# Mutating a minibinder against ribosomal protein bL25

The target was large ribosomal subunit protein bL25 from Pseudomonadota.

Target sequence: MSLVLNATKRDDMGKGASRRLRHAKKLPAVVYGGTREAVSITLEQKDVQHELPSEDFYSQVLSLNIDGSKEDVLLRDIQHHPYKQEVLHMDFIRVDAKQVVHVHTPLHFVGEENSPGIKQEGGVVSHIVNEVEMECLPKNIPQFIEVDLSEMHVGDIIHLTDLNLPEGVEVLALKQGEEHDTAVCSMHARKGGGDEEEETAEVAADEAEGSEEES

Starting binder: QNYSSYYDQYYEIKMQIYKEDMEMYEEDYEDVKEAIEEGYDSEEAREDAEYFKIMAKLFRELYEEVKRARQ

All structures here were modelled, so read every effect on binding as a prediction, not a measurement.

## Around the target's G14 and S18

The first trial combined D to E at position 21 with K to R at position 53. This variant showed reduced predicted binding. Binder E21 kept the hydrogen bond to target S18 but lost the salt bridge to R22, while position 53 made no lasting contact either way. Neither mutation could be blamed alone, and the starting design remained the incumbent.

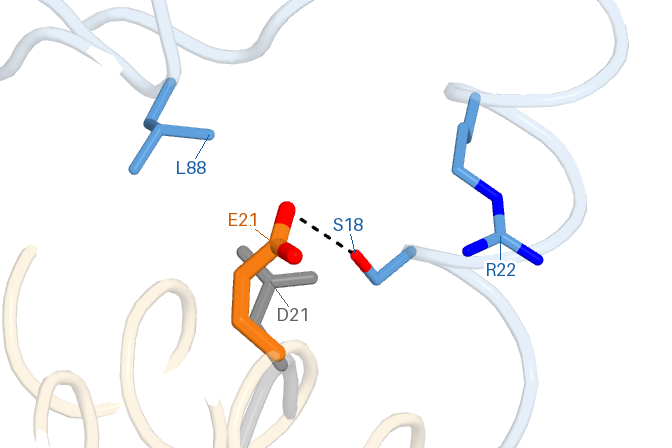
D to E at position 21, with the old side chain gray, the new one orange, and target S18, R22 and L88 blue. The close-ups each come from a single predicted structure, whose polar contacts are dashed; the description keeps to bonds found in a majority of the models.

The second trial made four mutations: Y to M at position 10, Y to F at position 18, E to D at position 20 and M to L at position 55. With these, the modelled association seemed to improve, giving a new incumbent. Binder M10 still lay against target V30 and Y32, and binder F18 against target H89, without the tyrosines' hydrogen bonds. Binder D20 kept a hydrogen bond to the target's G14 backbone but lost the salt bridge to R10, and binder L55 touched only target H81. New contacts from binder K14 and Q16, to target V30 and M13 respectively, may have helped, but with so much lost, the contacts did not clearly explain the gain.

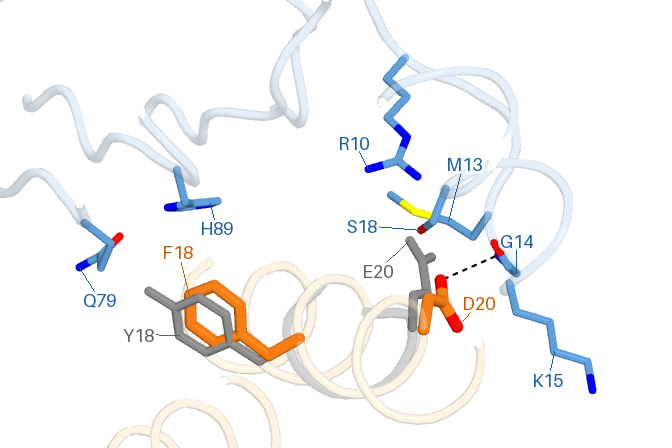
E to D at position 20 and Y to F at position 18, with target R10, M13, G14 and H89.

When D to T at position 20 and A to K at position 49 went into the binder, predicted affinity rose, and both were carried forward. Binder T20 hydrogen-bonded to the backbone of target M13 and rested against G14 and K15, while position 49 stayed off the interface. Binder D21 also recovered a hydrogen bond to target S18. Threonine's small, branched side chain may have suited this loop, though it was not tested alone.

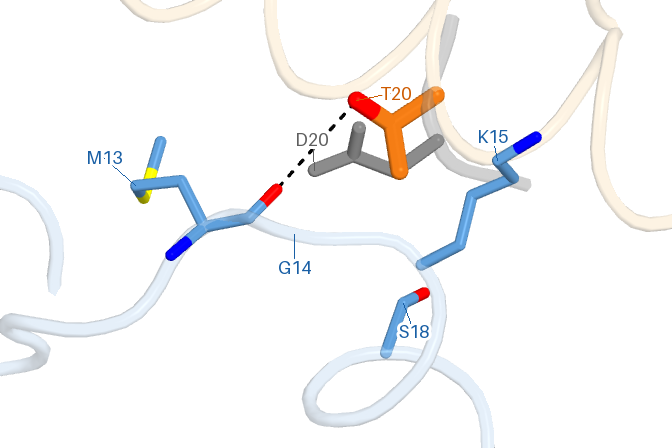
D to T at position 20, with target M13, G14, K15 and S18.

## The target's H81 and R36 loops

With Y to E at position 51 in place, computed binding rose, and this became the incumbent. The tyrosine had touched target H81 and K84 and hydrogen-bonded to E86. The glutamate formed a salt bridge with target K84 and a hydrogen bond with H81, and also contacted Y83. Those pairings apparently outweighed having the target's negative E86 nearby.

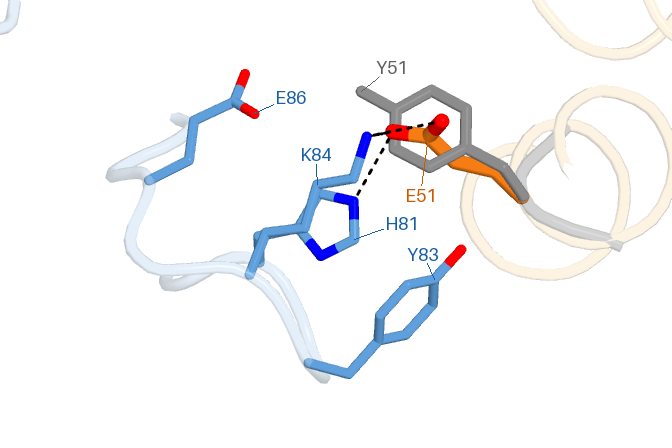
Y to E at position 51, with target H81, Y83, K84 and E86.

The variant with Y to T at position 6 and T to D at position 20 showed essentially unchanged predicted binding and was not kept. Binder T6 traded the ring's packing against target T35, R36 and E37 for backbone hydrogen bonds to G33 and R36. Binder D20 bonded to the target's G14 backbone but no longer touched K15.

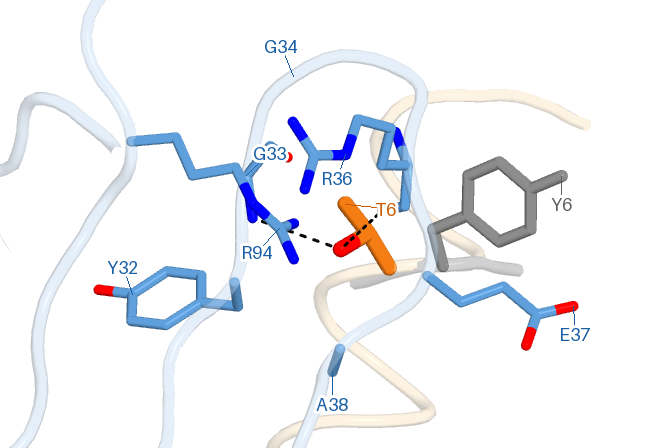
Y to T at position 6, with target G33, R36 and E37.

Next came F to Y at position 18, E to Y at position 51, L to M at position 55 and E to K at position 65. With these, the modelled association seemed to deteriorate, and the incumbent stayed. Binder Y18 regained its hydrogen bond to target H89, binder M55 reached target L88, and position 65 made no stable contact. Binder Y51, however, gave up the polar links to target H81 and K84, a plausible cause given the earlier single mutation there.

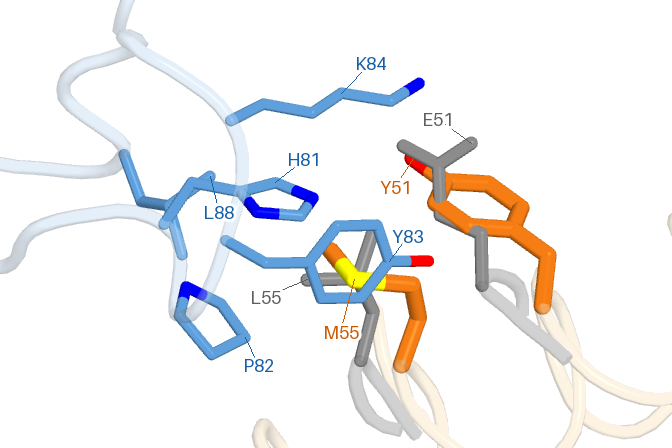
E to Y at position 51 and L to M at position 55, with target H81, Y83, K84 and L88.

## The binder's first helix and the target's strands

When D to E at position 21 went in alone, predicted affinity held, and the incumbent was retained. The aspartate had bonded to target S18 and R22, whereas the longer glutamate only grazed them. Those bonds therefore looked dispensable in this background.

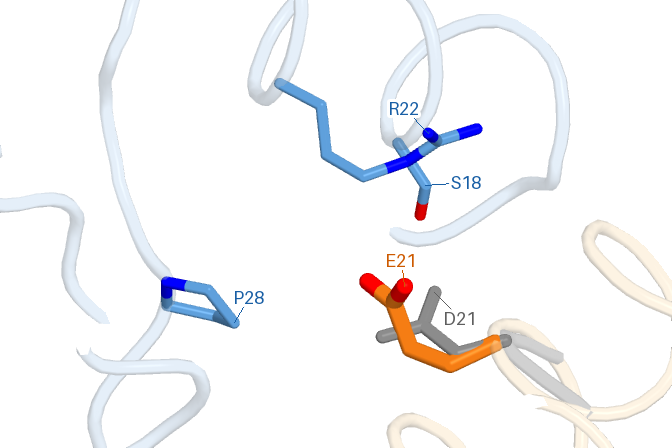
D to E at position 21, with target S18, R22 and P28.

With Q to Y at position 9, I to S at position 17, M to I at position 24 and F to Y at position 59 in place, predicted binding fell sharply. The variant could not be placed reliably on the target and was dropped. In the incumbent, binder I17 had covered target M13, P28 and H89, and binder F59 had met target L88. Making those hydrophobic side chains more polar may have hurt, as may disturbing binder Q9 and M24, which both contacted the target.

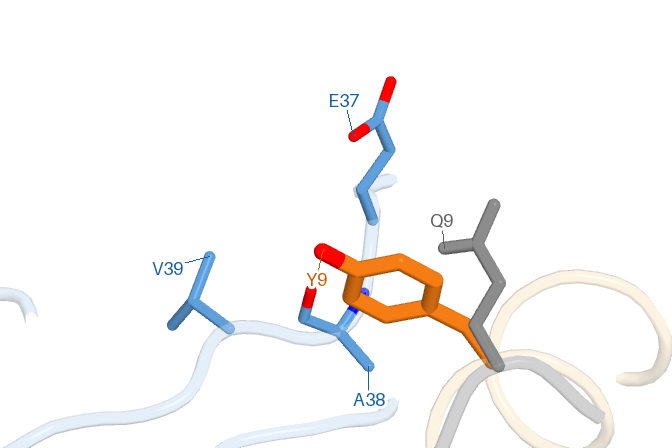
Q to Y at position 9, overlaid on the incumbent's pose, with target E37, A38 and V39.

Another trial combined M to L at position 10, Q to F at position 16, F to L at position 18 and F to Q at position 59. This variant showed greatly reduced predicted binding and was discarded. The binder shifted, and the four positions lost their respective contacts with target V30, M13, H89 and L88. A new salt bridge from binder K14 to target D77 apparently could not replace that packing.

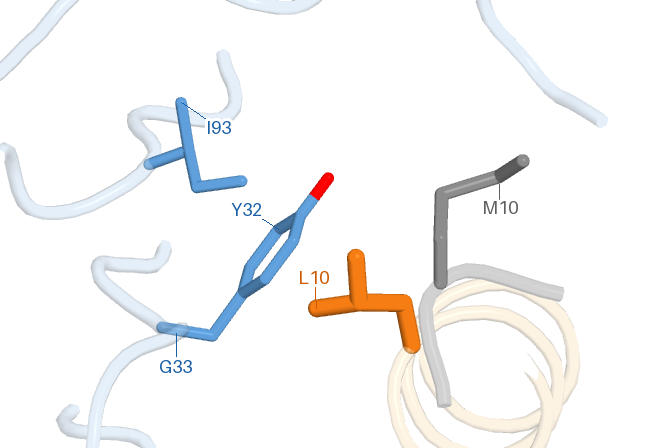
M to L at position 10, with the old binder overlaid on the new pose beside target Y32, G33 and I93.

With Y to T at position 6 alone, the modelled association seemed to hold, leaving the incumbent as it was. Threonine again hydrogen-bonded to the backbone of target G33 and R36, which suggested an even trade for the tyrosine's packing.

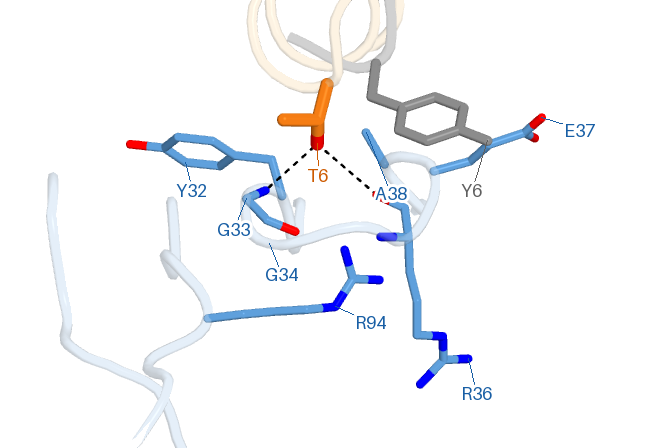
Y to T at position 6, with target G33, R36 and E37.

When M to I at position 10 and D to F at position 21 went in, predicted affinity fell, and neither was kept. Binder I10 touched target Y32 but not V30, and binder K14 lost that valine too. Binder F21 replaced polar bonds with packing against target S18 and P28. Both branched replacements for methionine had now missed target V30, hinting that reach mattered, although neither was isolated.

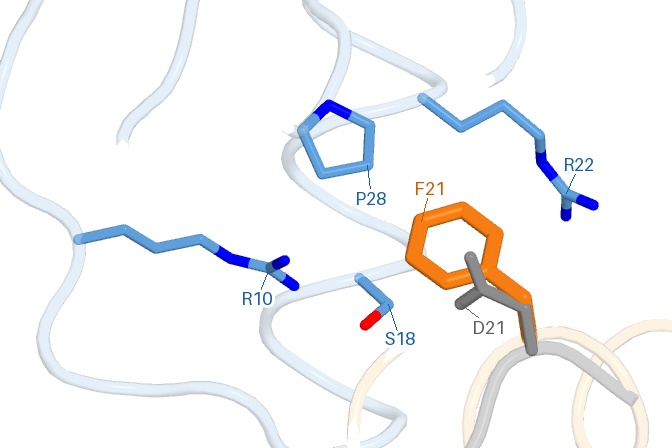
D to F at position 21, with target R10, S18, R22 and P28.

With Y to K at position 6 and K to Y at position 14 in place, computed binding fell steeply. No trustworthy pose emerged, and the incumbent stood. Binder K14 had lain against target V30 and H89 while pairing with D91, a salt bridge tyrosine cannot form. That loss was a likely cause, but a lysine near target R36 could also have contributed.

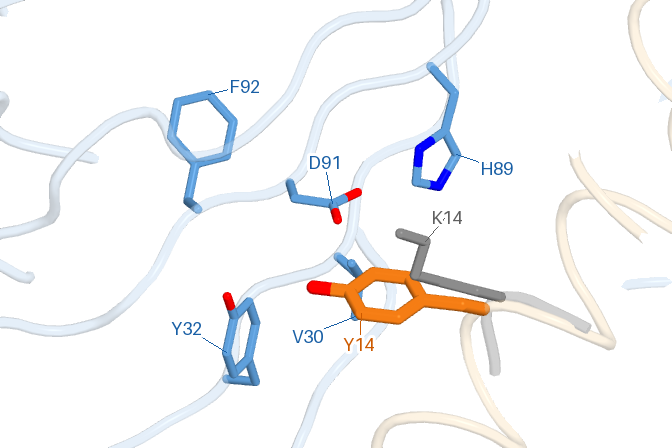
K to Y at position 14, overlaid on the incumbent's pose, with target V30, H89 and D91.

The variant with Y to N at position 6, Y to N at position 7, I to M at position 13 and D to Q at position 21 showed about the same predicted binding and was not adopted. Both asparagines let go of the target, and binder Q21 merely brushed it. Binder M13 extended to target S40, while binder Y25 and D28 picked up target R22, perhaps compensating.

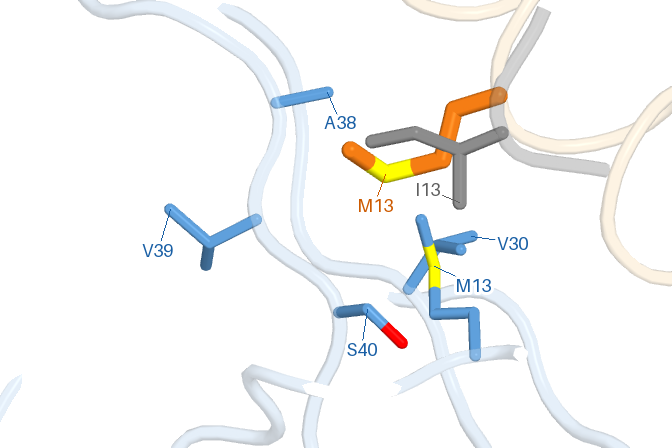
I to M at position 13, with target V30, A38, V39 and S40.

## The target's basic helix around R19

With M to F at position 24, the modelled association seemed to deteriorate badly, so methionine stayed. It had nestled against target K15, S18 and R19, whereas the ring met G16 and R19. Binder T20 also lost its packing, and binder E27 its salt bridge to target R19. The bulky, rigid ring probably disrupted a fit that a flexible chain allowed.

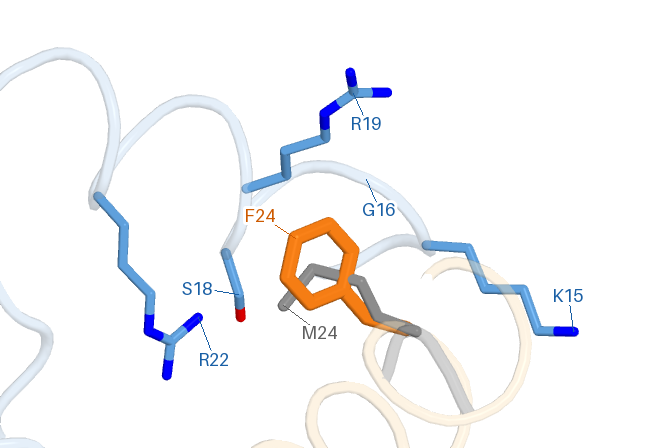
M to F at position 24, with target K15, G16, S18 and R19.

When D to E at position 28 went in, predicted affinity held, and the incumbent was unchanged. Either acid paired with target R19, so the extra length seemed tolerated, although binder M24 lost contact with target S18.

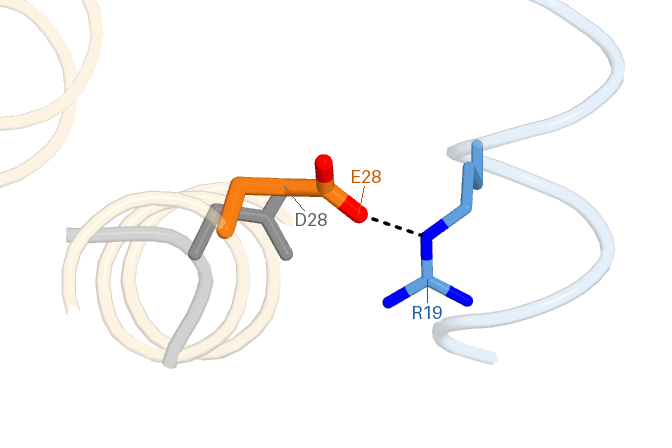
D to E at position 28, with target R19.

## The whole interface

The best design came from the fourth trial and was predicted to bind far better than the start, with a confidently modelled interface. Its new residues were M10, F18, T20, K49, E51 and L55.

Final binder: QNYSSYYDQMYEIKMQIFKTDMEMYEEDYEDVKEAIEEGYDSEEAREDKEEFKILAKLFRELYEEVKRARQ

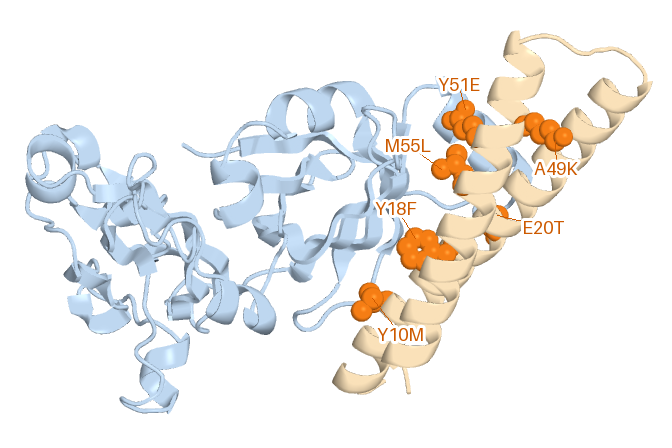
The final complex, with the target pale blue, the binder pale orange and the mutated side chains as orange spheres.

The predictions favored hydrophobic binder residues over the target's strands (M10, I13, I17, F18 and F59), with binder K14 paired to target D91. Near the target's basic helix, they favored a binder with small T20, flexible M24 and acids at positions 27 and 28. Glutamate at position 51, facing target H81 and K84, was the only gain traced to a single mutation. Binder positions 6 and 21 tolerated some substitutions.

The clearest thing to avoid was phenylalanine at position 24. Replacing binder K14, or stripping several hydrophobic contacts at once, also looked costly, though that evidence came only from combined mutations.